# Minibinder design against a Rhodobacterales Aha1-like domain

The starting design is a 90-residue minibinder that lays three strands against its target, the Activator of Hsp90 ATPase homologue 1/2-like C-terminal domain-containing protein from Rhodobacterales. All structures here, and all gains, losses and ties, are calculated rather than measured.

Target: MSTKPDFILQTFIRCTQAALWEALTDVDQMNAYHFIARDIRWDGDTLVMDAADGSPMFRNRTIRAEPMHRIEATFAPQWDDTPPSRSVFLIACEGDHCRLTVEHYGLHHPVATNGVADGWARWAAGLKTWLETGQSHRFAEETTAGAKNAPG

Starting design: MEEVKRILKEAEEYLEELVKEAKKEGLSLEELLKKVEDFAEELSEKYGVKINGNAYDVEDEDYIYISFALISPEEGKMYYVMFIIPRGER

The binder's first strand follows the target's Arg64 to His69, hydrogen bonding to its backbone. The second touches the target's Trp42, Asp45, Pro67 and His69, and the third reaches its Trp21, Thr25 and Val27. Each step mutates the parent, meaning the best design so far, and is compared with it.

## Step 1: Position 89

The mutation is alanine in place of Glu89, a loop residue with no lasting target contact. The variant is predicted to bind far worse and is dropped. It has no reliable pose, and the parent's contacts do not explain why.

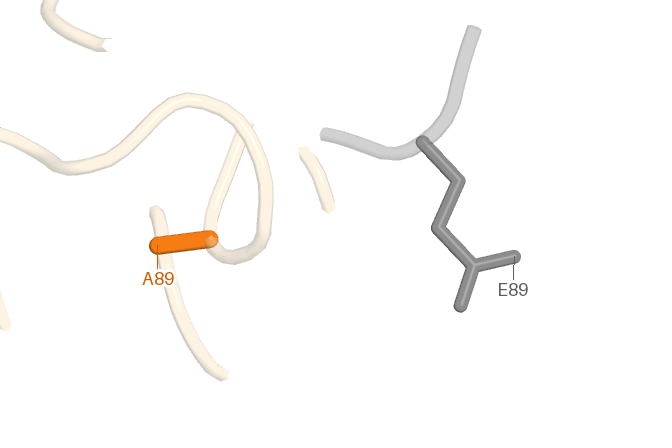
Alanine in place of Glu89, laid onto the parent's pose, with the old side chain gray, the new one orange and no target residues (blue elsewhere) within range. Here and below, any dashes link polar atoms that lie close in one sampled model; only those that persist from model to model count as bonds in the text.

## Step 2: Positions 24 and 56

Arginine goes in place of Lys24, a helix residue without steady target contact, and tryptophan in place of Tyr56 on the first strand. The tyrosine lies against the target's Glu66, Pro67 and His69 and hydrogen bonds to the Pro67 backbone.

Predicted binding is far worse, so the parent stays. With no dependable pose to inspect, neither mutation can be singled out.

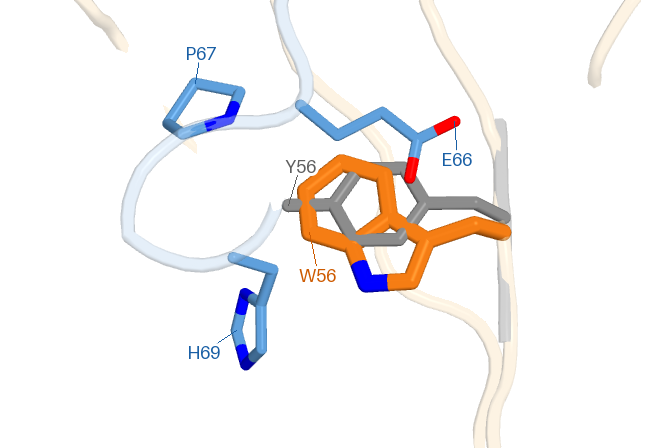
Tryptophan in place of Tyr56, laid onto the parent's pose beside the target's Glu66, Pro67 and His69.

## Step 3: Position 84

This step puts lysine in place of Ile84, a third-strand residue with no regular target contact. The design is predicted to bind better and becomes the parent.

Lys84 makes no steady contact either. However, the binder's Lys77 goes from packing against the target's Asp26 to forming a salt bridge with it, and the binder's Met82 meets the target's Met68. The benefit is probably indirect.

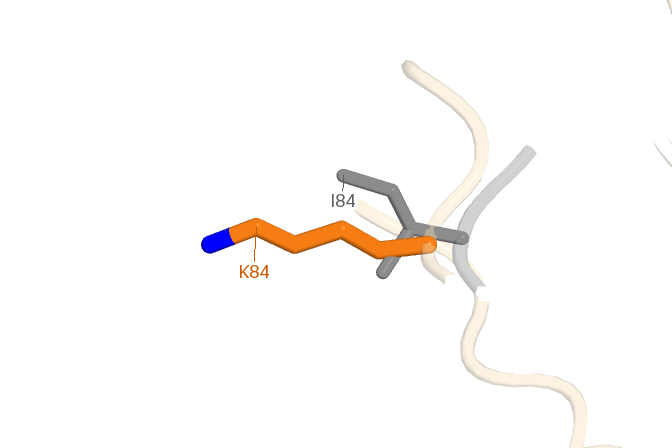
Lysine in place of Ile84, with no target residue near enough to draw.

## Step 4: Positions 54 and 56

The first strand takes alanine in place of Asn54 and tryptophan in place of Tyr56. The asparagine touches the target's Arg64 and Glu66 and hydrogen bonds to Arg64 and the Ala65 backbone. The tyrosine retains its starting contacts.

Together they are predicted to bind better, and both are kept. Ala54 only grazes the target, while Trp56 covers the tyrosine's three partners without its hydrogen bond. A broader ring beside a smaller neighbor may fit this stretch well. Tryptophan also featured in step 2, so its surroundings appear to matter.

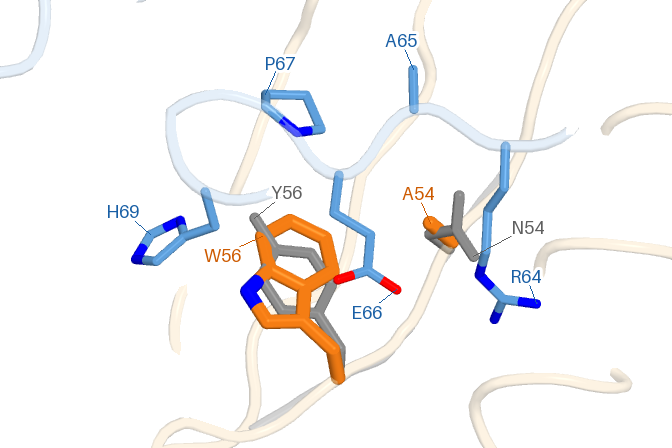
Alanine in place of Asn54 and tryptophan in place of Tyr56, along the target's Arg64 to Pro67 and His69.

## Step 5: Position 50

Here tyrosine stands in place of Lys50, a loop residue that rests on the target's Asp45 and forms a salt bridge with it. Predicted binding is about the same, and lysine stays. Tyr50 still leans on that aspartate, suggesting that the charge pairing is dispensable.

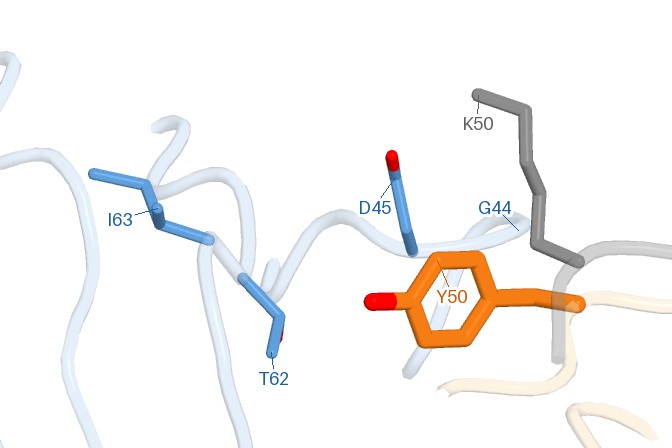
Tyrosine in place of Lys50, near the target's Gly44, Asp45, Thr62 and Ile63.

## Step 6: Positions 52 and 80

The mutations are glutamate in place of Asn52 and valine in place of Tyr80. The asparagine hydrogen bonds to the target's backbone at Ile63 and Ala65 and touches Arg64. The third-strand tyrosine sits against the target's Trp21, Pro67 and Met68.

This variant is predicted to bind far worse and is discarded. Glu52 loses the hydrogen bonds and brings negative charge near the target's Asp45, while Val80 reaches only the target's Pro67. Repulsion, lost hydrophobic coverage or both could be responsible.

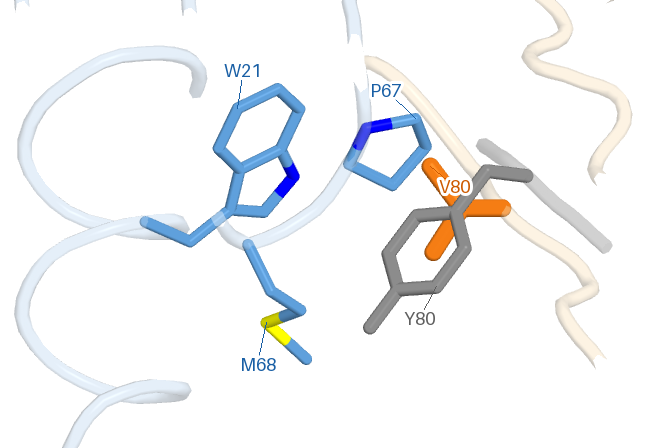
Valine in place of Tyr80, facing the target's Trp21, Pro67 and Met68.

## Step 7: Positions 33 and 65

Asparagine goes in place of Leu33, which touches the target's Arg64 from the second helix, and glutamine in place of Tyr65, which touches the target's His69 from the second strand.

The prediction is essentially unchanged, and neither is adopted. Asn33 hydrogen bonds to the arginine, Gln65 loses steady contact, and the binder's Met82 leaves the target's Pro67 as its Ile71 gains the target's Thr62. These changes may cancel, or each may matter little.

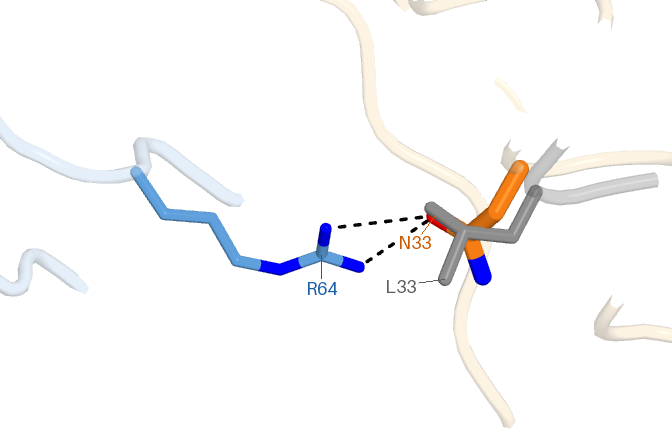
Asparagine in place of Leu33, beside the target's Arg64.

## Step 8: Positions 37 and 82

This step pairs lysine in place of Glu37, a helix residue without steady target contact, with glycine in place of Met82, which rests on the target's Pro67.

Binding is predicted to be far worse, and the parent stands. Neither new residue holds a contact. The binder's Trp56 and Tyr65 also lose the target's His69, and its Lys77 loses the salt bridge. Glycine may loosen the third strand, though the charge reversal could also contribute.

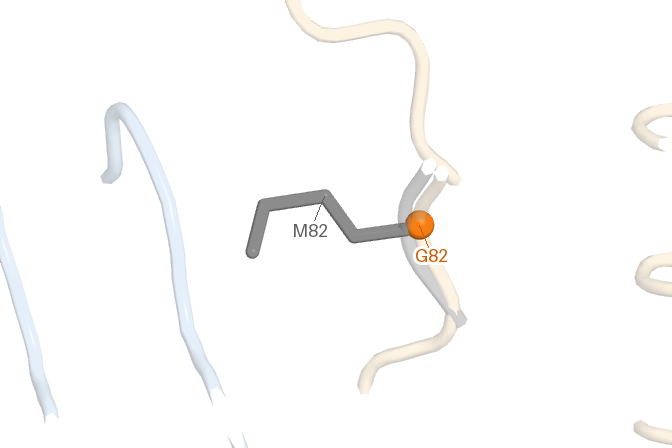
Glycine in place of Met82, with the old binder laid onto the new pose and no target residue in range.

## Step 9: Positions 67 and 76

Phenylalanine goes in place of Ser67, which touches the target's Pro67 from the second strand, and glutamate in place of Gly76, whose backbone hydrogen bonds to that of the target's Val27.

The pair is predicted to bind far worse and is dropped. No trustworthy pose emerges. Both original residues are small and close to the target, so crowding is a plausible cause.

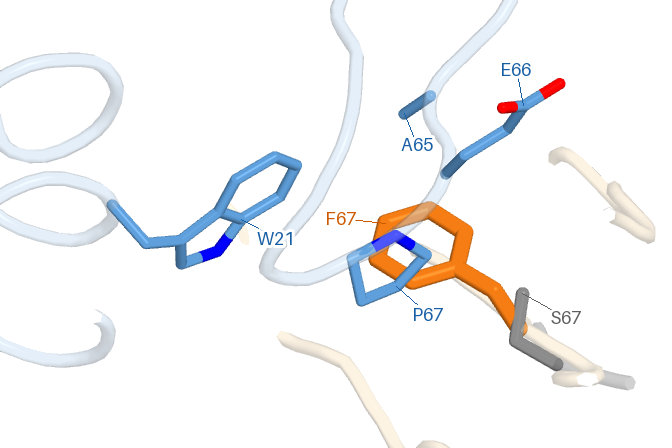
Phenylalanine in place of Ser67, laid onto the parent's pose near the target's Trp21, Ala65, Glu66 and Pro67.

## Step 10: Position 78

The third strand takes leucine in place of Met78, which nestles among the target's Trp21, Thr25, Trp42 and Ala65. Predicted binding holds level, and methionine stays.

Leu78 touches only the first two, while the binder's Trp56 gains a hydrogen bond to the target's His69. This largely nonpolar patch seems to accept a shorter hydrophobic side chain.

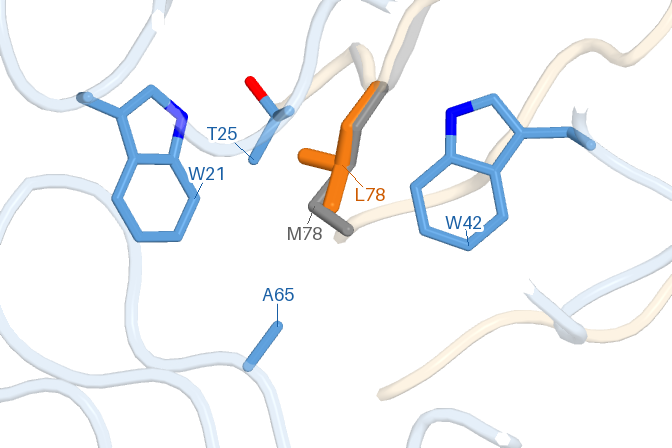
Leucine in place of Met78, among the target's Trp21, Thr25, Trp42 and Ala65.

## Step 11: Positions 56 and 82

The mutations are arginine in place of Trp56, which covers the target's Glu66, Pro67 and His69, and phenylalanine in place of Met82, which touches the same proline.

The design is predicted to bind worse and is set aside. Arg56 forms a salt bridge with the target's Glu66 and still touches His69, while Phe82 shifts to the target's Met68. Both leave the proline, and the new charge pair may not repay that lost packing.

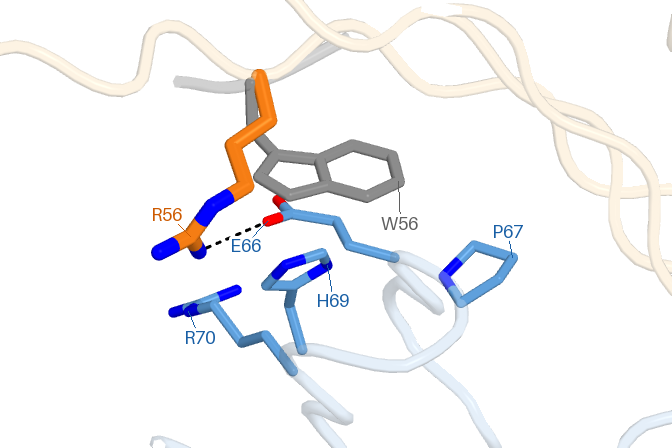
Arginine in place of Trp56, near the target's Glu66, Pro67, His69 and Arg70.

## Step 12: Positions 54 and 76

Valine goes in place of Ala54, which skims the target's Arg64 to Glu66, and asparagine in place of Gly76, the backbone partner of the target's Val27.

Worse binding is predicted, so neither is kept. Val54 meets the target's Arg64, and Asn76 keeps the backbone bond while adding packing on Val27 and a hydrogen bond to the target's Asp28. But the binder's Asn52 loses its bond to the target's Ala65, and its Lys77 switches from the target's Asp26 to Glu22. The added bulk may displace the sheet.

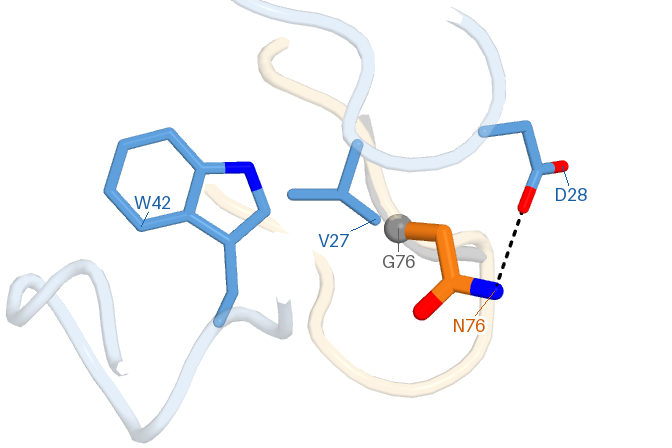
Asparagine in place of Gly76, near the target's Val27, Asp28 and Trp42.

## Step 13: Positions 52 and 87

This step puts phenylalanine in place of Asn52, which bonds to the target's Ile63 and Ala65 backbone and touches Arg64, and lysine in place of Arg87, a loop residue without steady contact.

The variant is predicted to bind better and becomes the parent. Phe52 lies against the target's Asp45, Thr62 and Ile63, although the binder's Met78 loses the target's Trp42. Lys87 makes no lasting contact, so the ring's packing is the likelier explanation, though it is not tested alone.

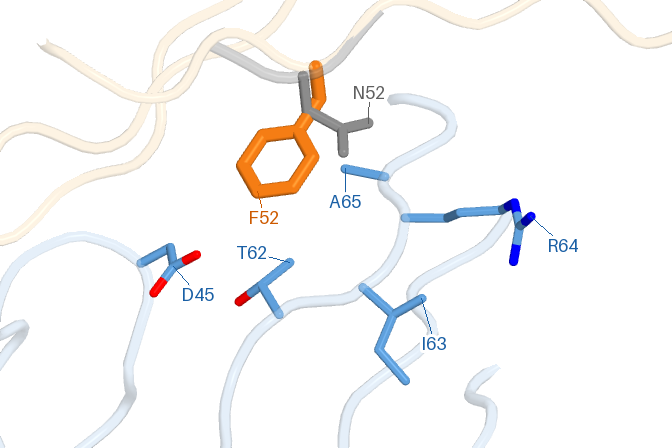
Phenylalanine in place of Asn52, near the target's Asp45 and Thr62 to Ala65.

## Step 14: Positions 52 and 56

Asparagine goes in place of Phe52, which touches the target's Asp45, Thr62 and Ile63, and tyrosine in place of Trp56, which covers its Glu66, Pro67 and His69.

These reversions are predicted to bind worse and are dropped. Hydrogen bonds to the target's Ala65 and Pro67 backbone return, as does the salt bridge from the binder's Lys50. Broad aromatic packing seems to be worth more here than those polar contacts.

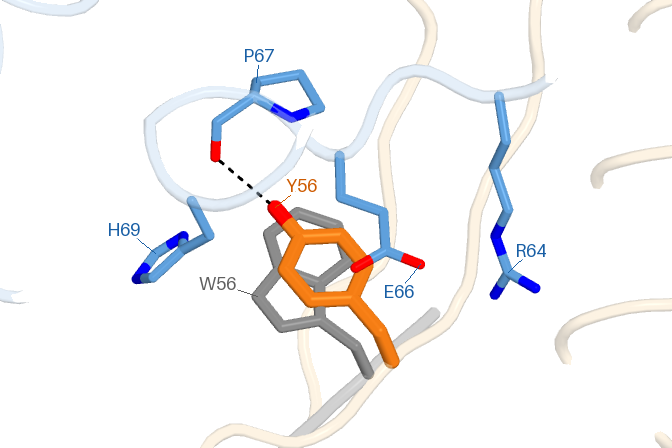
Tyrosine in place of Trp56, near the target's Arg64, Glu66, Pro67 and His69.

## Step 15: Positions 73 and 82

The mutations are valine in place of Pro73, a loop residue resting on the target's Trp42, and leucine in place of Met82, which touches the target's Pro67.

Predicted binding is comparable, and the parent remains. Val73 keeps the tryptophan and adds the target's Asp43, while Leu82 only brushes the target's Pro67 and Met68. The binder's Lys77 loses its salt bridge. Small gains and losses may balance.

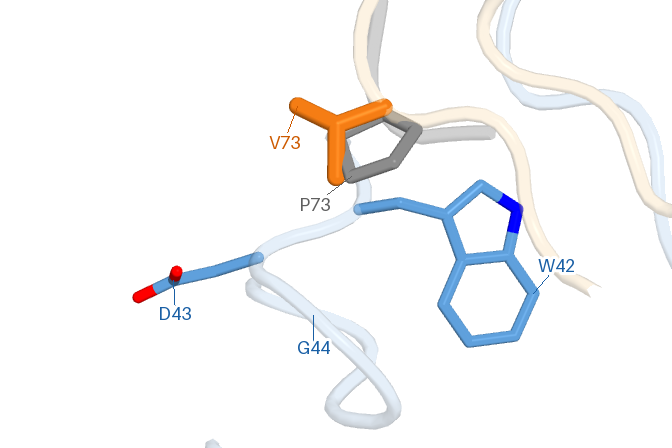
Valine in place of Pro73, beside the target's Trp42, Asp43 and Gly44.

## Step 16: Position 73

Leucine goes in place of Pro73, again over the target's Trp42. The prediction shows no real change, so proline stays. Like valine, Leu73 touches the target's Trp42 and Asp43, and the binder's Lys77 loses its salt bridge. This site appears to tolerate several nonpolar shapes.

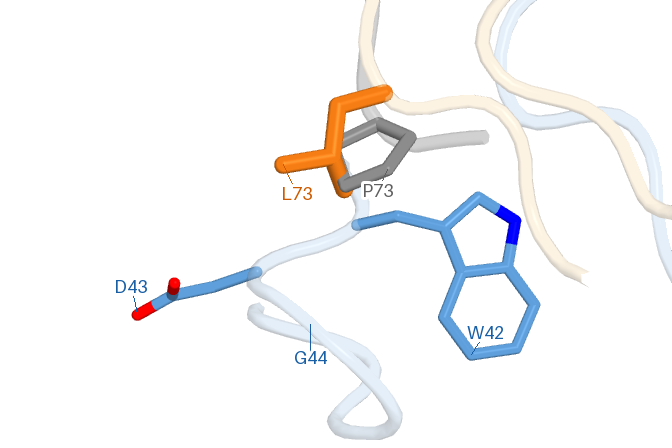
Leucine in place of Pro73, beside the target's Trp42, Asp43 and Gly44.

## The final design

The best design comes from step 13 and carries Phe52, Ala54, Trp56, Lys84 and Lys87. It is predicted to bind far better than the start, with a confidently modelled interface.

Final design: MEEVKRILKEAEEYLEELVKEAKKEGLSLEELLKKVEDFAEELSEKYGVKIFGAAWDVEDEDYIYISFALISPEEGKMYYVMFKIPKGER

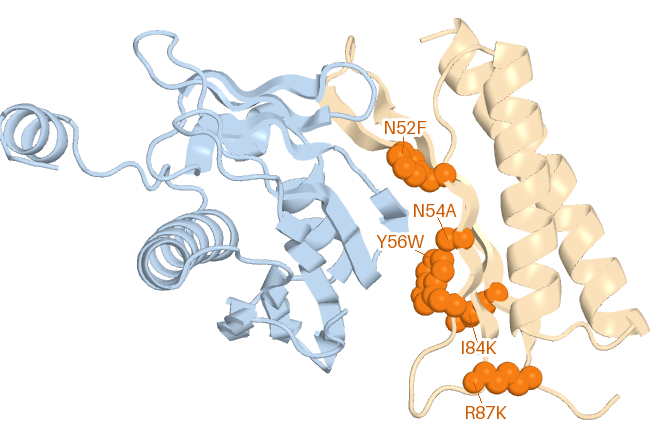
The final complex, with the target pale blue, the binder pale orange and side chains changed from the start as orange spheres.

## What the target wants

The predictions favor large aromatics on the binder's first strand: Phe52 against the target's Asp45, Thr62 and Ile63, and Trp56 across its Glu66, Pro67 and His69, with a small Ala54 between them. They also favor nonpolar coverage from the third strand, where Met78 (or leucine) meets the target's Trp21 and Thr25, and Tyr80 and Met82 meet its Pro67. The binder's Ile71 and Pro73 cover the target's Trp42, with position 73 tolerating substitution. Salt bridges from the binder's Lys50 and Lys77 appear optional.

On the binder, the predictions argue against negative charge at 52, arginine at 56, bulk at Ser67 or Gly76, and trimming Tyr80 to valine or Met82 to glycine, though all these warnings come from paired mutations. Even residues without steady target contact deserve care, since lysine at 84 improves predicted binding and alanine at 89 sharply worsens it.